The target is a helix-turn-helix protein from Pseudonocardiaceae, possibly a single domain of it: MTVRLRVHVFDRMARAAGFRSDFQVAAAMGVNRSTVKRVKDGKLRPGPAFIGGALTALAPKKFEELFQVVDQERTE

The starting antibody Fv, with heavy and light chains each numbered sequentially: VH: QVQLQQSGGGLVQPGGSMKIFCAASGFTKRIPFMDWVRQSPEKGLEWVAEIFSFPTRTETYYAESVKGRFTITRDDSKSRMSLQMNSLRAEDTGIYYCSGILGEEEYWGQGTTVTVSS VL: DIQLTQTPLSLPVSLGDQASISCRSSQSLKESDDTYNLHWYLQKPGQSPKLLIYKASNRASGVPDRFSGSGSGTDFTLKISSVEAEDLGVYFCSQDLERITFGGGTKLEIK

Structure prediction before any mutation:
């Protein structure tokens, strides 16, 4: 089991919070911009720093708004 | 009504100091990133500094031309951002705007003129 | 820094004319979500800049539909289908893919 970012929701919530770019979102999350780009591109799984940063900066009502729990052997 | 209201500015001699302010009023949420942008006939619009404050972390960013001389600060209890400008030079002359984005709306202050002249 | 080059620098028009302003960036402004971090502003005389178009093609709130933005990669265009007196002023493009930078401006003025 792993998690994937709901990229459309992430982008919508970042814009609503006033972050105009991946650079600003990454700064708000305390992670590198390249990490945000790679997670959004599906080239990197969200790690603890990314997950904690996103929950703090974007403040979703619940984890599942922003992340999807998926079977590690199937990707969607 | 929602607006960014600027204050400060005026005439200062080269090498002098000045502080300008940008107050946010009527906003229901805090603006996470706030910027100073200046305008002069020679350079047009030029980004100067940005401050991020959210939630317990503050980060600041400066244009190379002002680094070490300008300090951006933010007081969320007063909904106010400031720019302390030291060692001012003639090329710092211009109209200084504050700006920020909240949701899909972008806000700009009315502008504050800083004139550095002997 | 990403450089933005606007053309023309001055654009004289008659009211009712179509106007077209170009902005070219030194590198692609594409974000990972396939949007472009290129924005257009109008500054009327004596006023602060006001956002017209964000993310290359989206009109800001309250902006008339005679304004449209297009482009991709490094080449972007702002069009005004029928210029009105209230449209006169200086148009700037900006990018915030990285550190914010602005184009040099295009002055839209009456012939």
């Amino acid at each position: 089991m792993t998690v994937r970012l709901r990229v459309h929701v992430f982008d919508r919530m970042a814009r609503a919070a006033g972050f105009r770019s991946d650079f600003q979102v990454a700064a708000a999350m305390g992670v590198n911009r390249s990490t945000v780009k790679r997670v959004k591109d599906g080239k990197l799984r969200p790690g603890p720093a990314f997950i904690g940063g996103a929950l703090t900066a974007l403040a979703p009502k619940k984890f599942e708004e922003l992340f999807q729990v998926v079977d590690q052997e199937r990707t969607e | 009504q929602v607006q960014l209201q600027q204050s400060g500015g005026g005439l200062v001699q080269p090498g002098g100091s000045m502080k300008i302010f940008c107050a946010a009023s009527g906003f229901t949420k805090r603006i996470p990133f706030m910027d100073w942008v200046r305008q002069s006939p020679e350079k047009g619009l030029e980004w100067v500094a940005e401050i991020f404050s959210f939630p317990t972390r503050t980060e600041t960013y400066y244009a190379e031309s002002v680094k070490g001389r300008f300090t951006i600060t933010r007081d969320d209890s007063k909904s106010r951002m400031s720019l302390q400008m030291n060692s001012l030079r003639a090329e710092d002359t211009g109209i200084y705007y504050c700006s920020g984005i909240l949701g899909e709306e972008e806000y700009w202050g009315q502008g504050t003129t800083v004139t550095v002249s002997s | 820094d990403i450089q933005l080059t606007q053309t023309p620098l001055s654009l004289p028009v008659s009211l009712g004319d179509q106007a077209s302003i170009s902005c070219r960036s030194s590198q692609s402004l594409k974000e990972s979500d396939d949007t472009y971090n290129l924005h257009w502003y109008l500054q009327k005389p004596g006023q602060s800049p006001k956002l017209l178009i964000y993310k290359a093609s989206n009109r800001a709130s309250g902006v008339p539909d005679r304004f449209s933005g297009s482009g991709s990669g490094t080449d972007f265009t702002l069009k005004i289908s029928s210029v009105e007196a209230e449209d006169l002023g200086v148009y700037f493009c900006s990018q915030d893919l990285e550190r914010i930078t602005f184009g040099g401006g295009t002055k839209l003025e009456i012939k």

All structures and binding outcomes here are computational predictions, not experimental measurements.

Step 1. What does light D33E, in CDR-L1, do to the starting design?

Result: It is expected to help, and is carried forward. Light D33 sits near target D11, another negative charge, whereas the longer glutamate makes no steady contact, so relief of repulsion may explain the gain. Light Y54 also comes to rest against target R15, although hydrogen bonds from light S32 to target D22 and from light D96 to target S21 disappear.

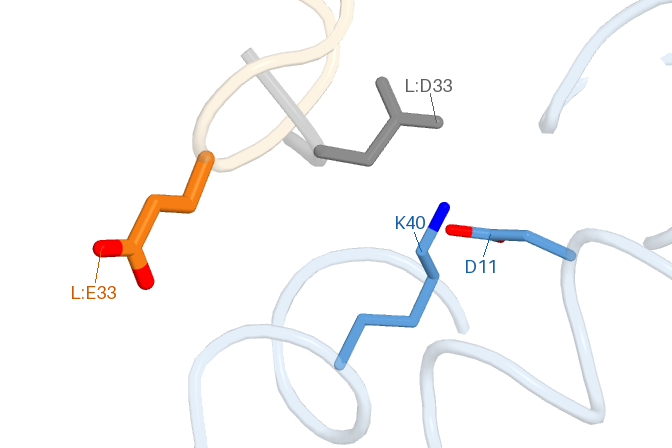
Light D33E with target D11 and K40, showing the old side chain in gray, the new one in orange and target residues in blue. In every panel, a dashed line is a polar contact in that particular model; only those that persist from model to model count as bonds in the text.

Step 2. How does heavy D35W, in CDR-H1, compare with the best design so far?

Result: The variant is less likely to bind, by the model, and is dropped. Heavy D35 forms a salt bridge with target R20, which lies in a loop. Tryptophan is bulky and uncharged and cannot make that pairing, a plausible reason why the model no longer places the antibody reliably.

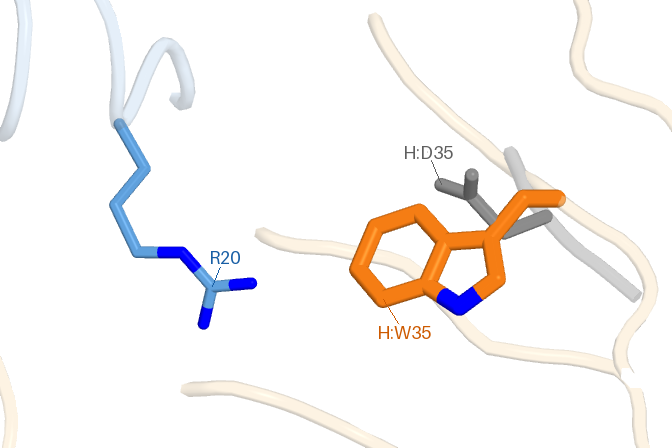
Heavy D35W with target R20.

Step 3. What is the effect of light E98Y, in CDR-L3?

Result: It is expected to make little difference, so light E98 stays. Glutamate and tyrosine both merely graze target R33, suggesting that neither the charge nor the ring finds much use there.

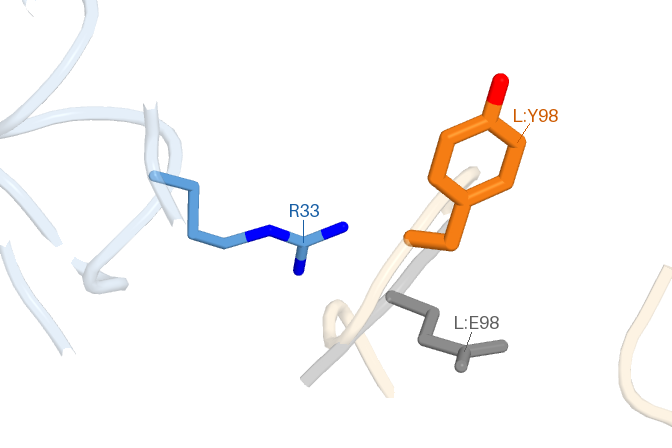
Light E98Y with target R33.

Step 4. What happens when heavy F33S, heavy G103V in CDR-H3 and light E31N are combined?

Result: The combination is expected to hurt greatly and is discarded. Before the change, heavy F33 lies against target F19 and Q24, and heavy G103 makes a backbone hydrogen bond with target A16. Light E31 bonds to the backbone of target D22, despite their like charges. The variant has no dependable arrangement to inspect. Swapping an aromatic ring for a small polar serine is a plausible cause, but the replacements cannot be judged separately.

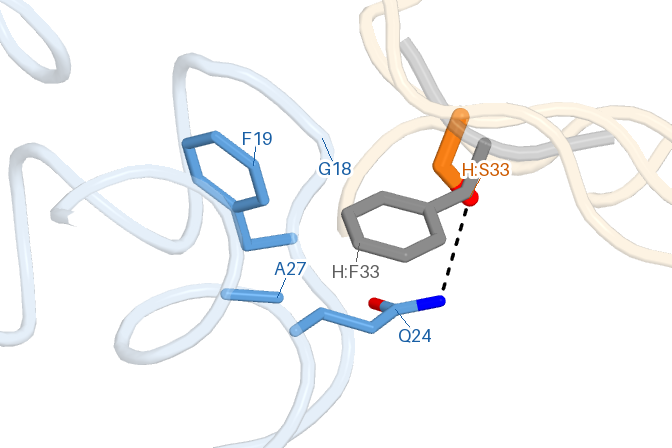
Heavy F33S with target G18, F19, Q24 and A27.

Step 5. How do heavy F33L, heavy D35E and light E98I fare together?

Result: By the model, binding becomes less likely, and the set is not kept. The original residues pack on target F19 and Q24, pair with target R20 and brush target R33, respectively, while the variant's placement is too uncertain to give contacts. Leucine stays hydrophobic and glutamate stays negative, so shape or reach may matter at the heavy positions, though no replacement is isolated.

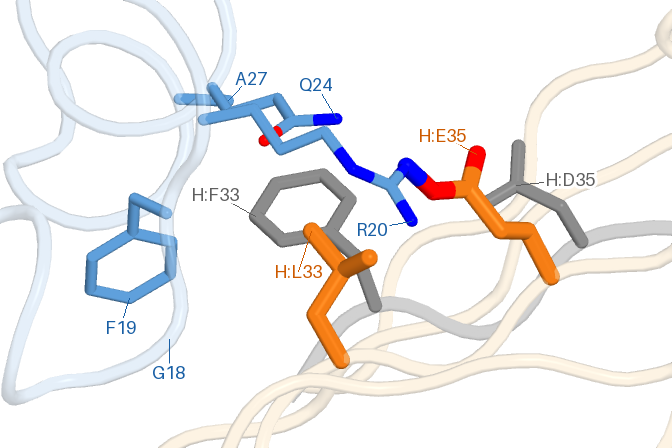
Heavy F33L and D35E with target F19, R20, Q24 and A27.

Step 6. What follows from light L97D, in CDR-L3?

Result: This replacement is expected to help and joins the best design so far. Light L97 hydrogen-bonds to target R33 through its backbone. Aspartate keeps that bond and adds a salt bridge to the same arginine, which probably contributes to the gain. Elsewhere, light K55 bonds to the backbone of target R20 and light D96 regains target S21, while heavy Y61 leaves target F23.

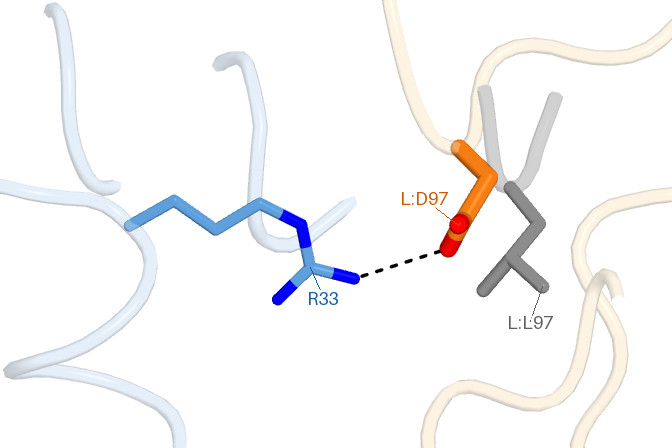
Light L97D with target R33.

Step 7. What does light E98G do next to light D97?

Result: It is expected to hurt, and glutamate is retained. Either residue only skims target F23, so direct contact explains little. Light D97 loses its backbone hydrogen bond to target R33, though heavy Y61 returns to target F23. Glycine may loosen the loop, which would fit the earlier tolerance of tyrosine here.

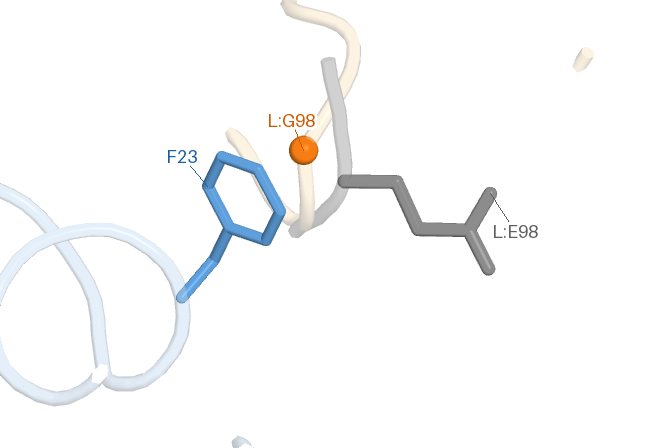
Light E98G with target F23.

Step 8. What comes of pairing heavy P32A with heavy F33I in CDR-H1?

Result: The pair leaves the design less likely to bind, by the model, and is set aside. Heavy P32 rests on target G18 and F19, whereas alanine has no lasting contact. Heavy F33 spans target F19, Q24 and A28, but isoleucine reaches only F19. Heavy F52 and F54 pick up target Q24 and A28, apparently without making up for the two rings.

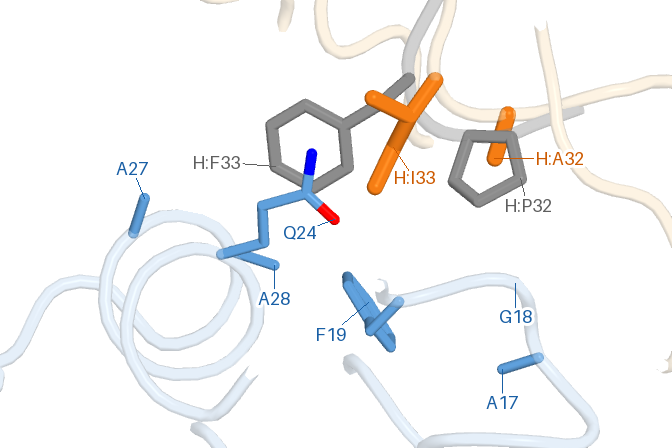
Heavy P32A and F33I with target G18, F19, Q24 and A28.

Step 9. How does the design respond to heavy F33A with heavy E106Y in CDR-H3?

Result: These are expected to hurt badly, and neither is kept. Alanine gives up the packing of heavy F33 and scarcely reaches target Q24. Tyrosine loses the salt bridge from heavy E106 to target R20 and finds no stable partner. Heavy P32 and I101 also slip off target F19 and G18. Lost packing and lost charge pairing could both contribute.

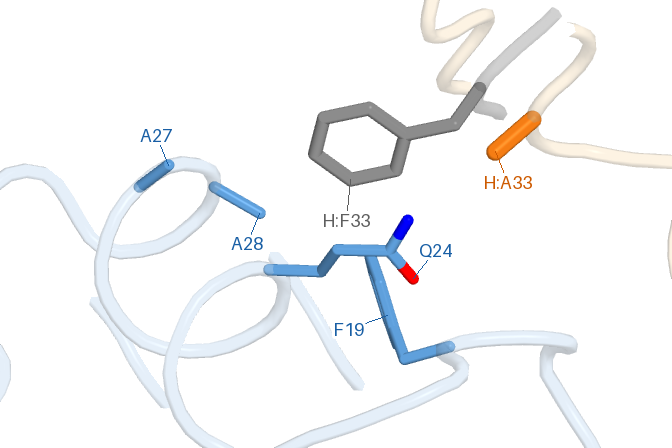
Heavy F33A with target F19, Q24, A27 and A28.

Step 10. What is the outcome of heavy I101Y and G103N, in CDR-H3, together with light D97L?

Result: The design is more likely to bind, by the model, and all three are carried forward. Heavy I101 packs on target G18 and R20, and the broader tyrosine extends that coverage to R15 and F19. Heavy N103 keeps the backbone bond to target A16, while neighbouring heavy E104 gains a backbone bond and a salt bridge with target R15.

Restoring light L97 gives up the salt bridge to target R33 but preserves the backbone bond. Light Y54 and D96 also lose some contact. The closer fit of CDR-H3 may outweigh these losses, although no single replacement can be credited.

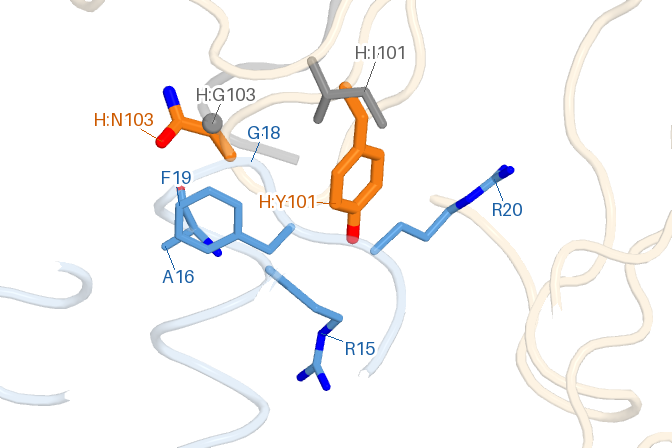
Heavy I101Y and G103N with target R15, A16, G18, F19 and R20.

Step 11. What does heavy P32L do on its own?

Result: Leucine is expected to hurt, so proline stays. Leucine still touches target F19 but loses G18. In CDR-H3, heavy N103 loses its bond to target A16, and heavy E104 loses its backbone bond and salt bridge with target R15. Proline's compact, rigid ring may set a fit on which the neighbouring loop depends.

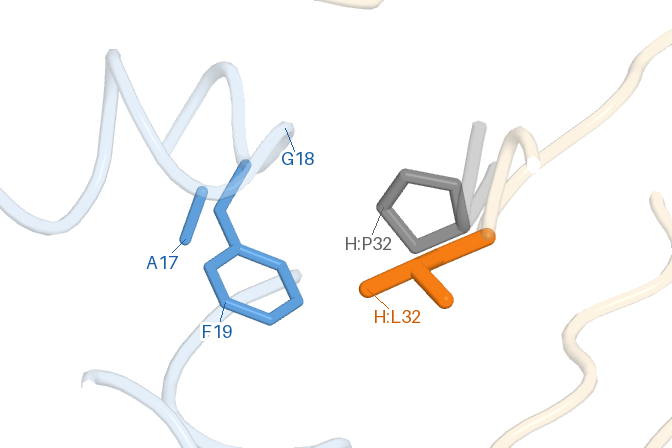
Heavy P32L with target A17, G18 and F19.

Step 12. How do heavy F52Y, in CDR-H2, and heavy Y101N perform together?

Result: By the model, this variant is less likely to bind, and it is dropped. Heavy F52 covers target A27 and A28, while tyrosine keeps only A28. Asparagine at heavy 101 retains target G18 and R20 but gives up R15 and F19. Both positions lose packing, which new contacts from heavy E104 to target A16 and light Y54 to target R15 do not seem to offset.

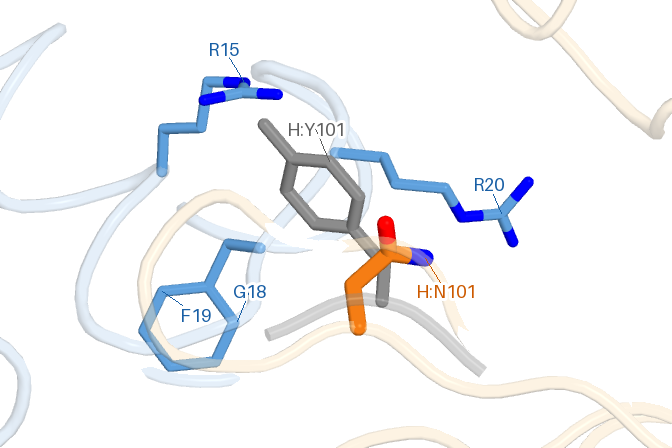
Heavy Y101N with target R15, G18, F19 and R20.

Step 13. What happens with heavy P32S and light K55L, the latter in CDR-L2?

Result: The pair is expected to hurt severely and is rejected. Serine trades proline's packing on target G18 and F19 for a faint touch on F19, and heavy E104 loses its salt bridge to target R15. Light 55 is marginal either way, grazing target R20 as lysine and R15 as leucine. The contacts point toward the loss of proline, without excluding a cost from the lysine replacement.

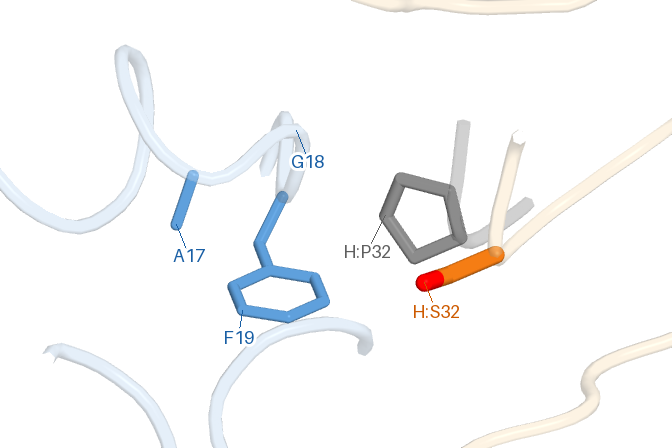
Heavy P32S with target A17, G18 and F19.

Step 14. What is the effect of heavy P32G combined with heavy E106L?

Result: Binding is far less likely, by the model, so neither is adopted. Glycine makes no steady contact where proline meets target G18 and F19, and leucine cannot reproduce the salt bridge from heavy E106 to target R20. Heavy N103 also loses its bond to target A16. Heavy E50 now pairs with target R20, but this appears insufficient to compensate.

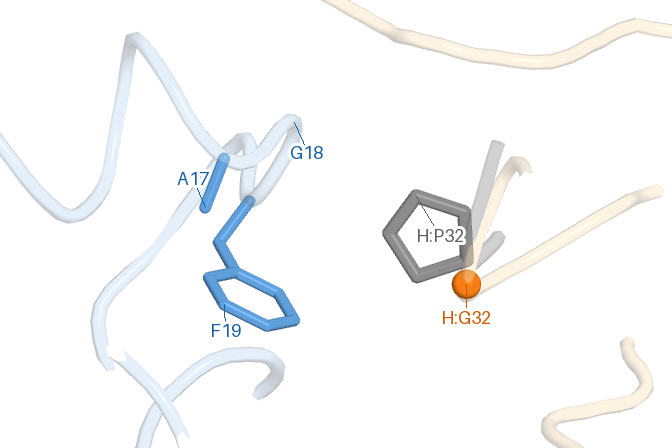
Heavy P32G with target A17, G18 and F19.

Step 15. How do heavy F52I and F54M, in CDR-H2, fare alongside heavy Y101W?

Result: Together they are expected to hurt a great deal and are discarded. Isoleucine shifts from target A27 and A28 to Q24. Methionine keeps target A57 and adds F19 and A28, so touching more residues does not ensure a better prediction. Tryptophan holds target G18 and R20 and bonds to the backbone of R15, but no longer packs on R15 or F19. Heavy E104 loses its backbone bond and salt bridge with target R15, perhaps because of the larger ring, though the causes cannot be separated.

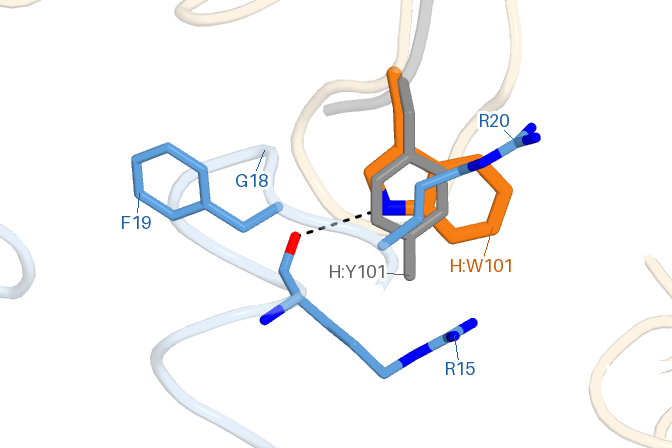
Heavy Y101W with target R15, G18, F19 and R20.

Step 16. What do light E33R, in CDR-L1, and light I100R, in CDR-L3, do together?

Result: They are expected to help, and both enter the best design so far. Neither original residue has a steady target contact. The long light R33 packs on target V7 and K40 and makes a backbone hydrogen bond to target D41, while light S32 gains a bond to target K40. Light R100 lies near the like charge of target R20, which offers no obvious benefit. The new CDR-L1 contacts are the likelier explanation, but the replacements are not tested apart.

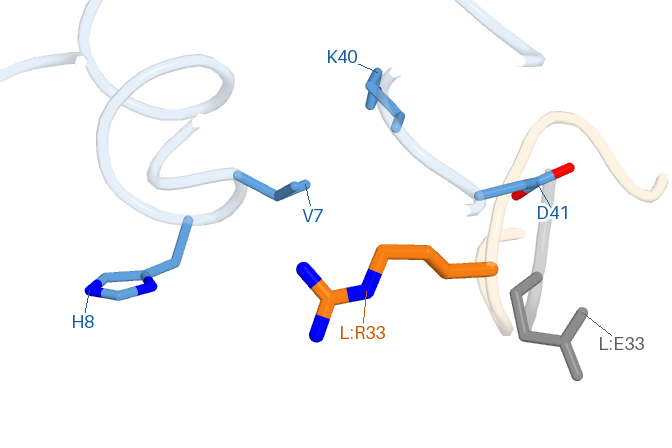
Light E33R with target V7, H8, K40 and D41.

Step 17. What comes of heavy F54M together with heavy N103V?

Result: The variant is less likely to bind, by the model, and is not kept. Heavy F54 spans target A28, T56 and A57, whereas methionine holds only A28, and heavy F52 loses target A27. Valine preserves the backbone bond to target A16, just as glycine and asparagine do. Reduced CDR-H2 packing is therefore the more visible candidate for the cost.

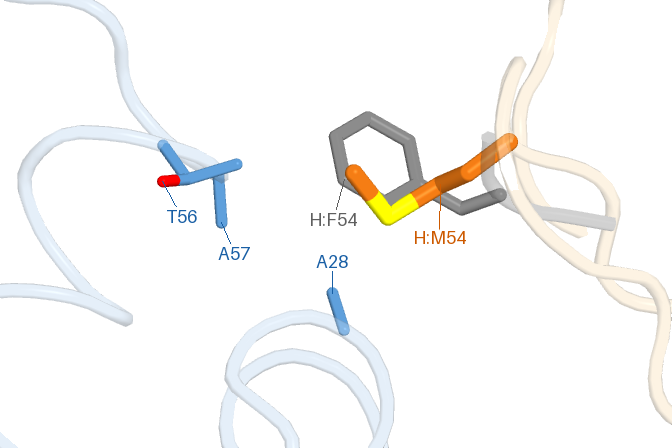
Heavy F54M with target A28, T56 and A57.

The best design overall comes from step 16. By the model, it is far more likely to bind than the start, and its interface is predicted with confidence. It differs from the start by heavy I101Y, heavy G103N, light D33R and light I100R.

Its sequence is: VH: QVQLQQSGGGLVQPGGSMKIFCAASGFTKRIPFMDWVRQSPEKGLEWVAEIFSFPTRTETYYAESVKGRFTITRDDSKSRMSLQMNSLRAEDTGIYYCSGYLNEEEYWGQGTTVTVSS VL: DIQLTQTPLSLPVSLGDQASISCRSSQSLKESRDTYNLHWYLQKPGQSPKLLIYKASNRASGVPDRFSGSGSGTDFTLKISSVEAEDLGVYFCSQDLERRTFGGGTKLEIK

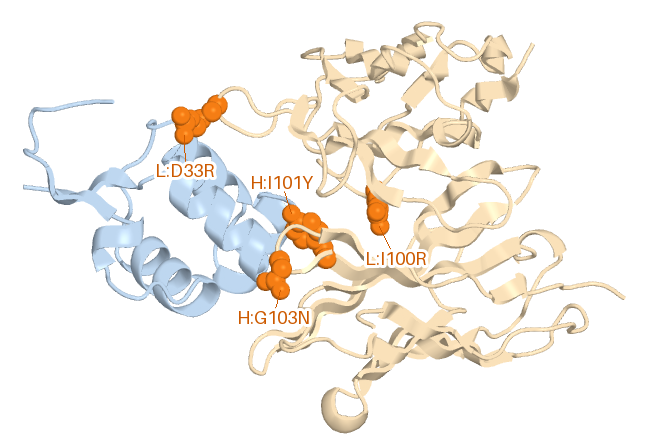
The whole final complex, with the target in pale blue, the binder in pale orange and the side chains that differ from the start as orange spheres.

The predictions favor rings over the target's G18–F19 loop and nearby helices. Heavy P32 fits against target G18 and F19, and heavy F33 against F19 and Q24. Heavy Y101 covers target R15 and G18 through R20, while heavy F52 and F54 cover target A27, A28, T56 and A57. Of these, only the proline is tested by a lone replacement.

They also favor acidic partners for the target's arginines: heavy D35, E50 and E106 and light D96 around R20, and heavy E104 at R15. Backbone bonds from heavy 103 to target A16 and light 97 to target R33 accommodate different side chains. Aspartate at light 97 is expected to help, although the best design does without it. At light 33, the favored design has a long arginine reaching target V7 and K40.

The predictions argue against replacing heavy P32, exchanging the heavy phenylalanines for non-aromatic residues, or removing the negative charge at heavy 35 or 106. They also disfavor glycine at light 98 and an aspartate at light 33, close to target D11.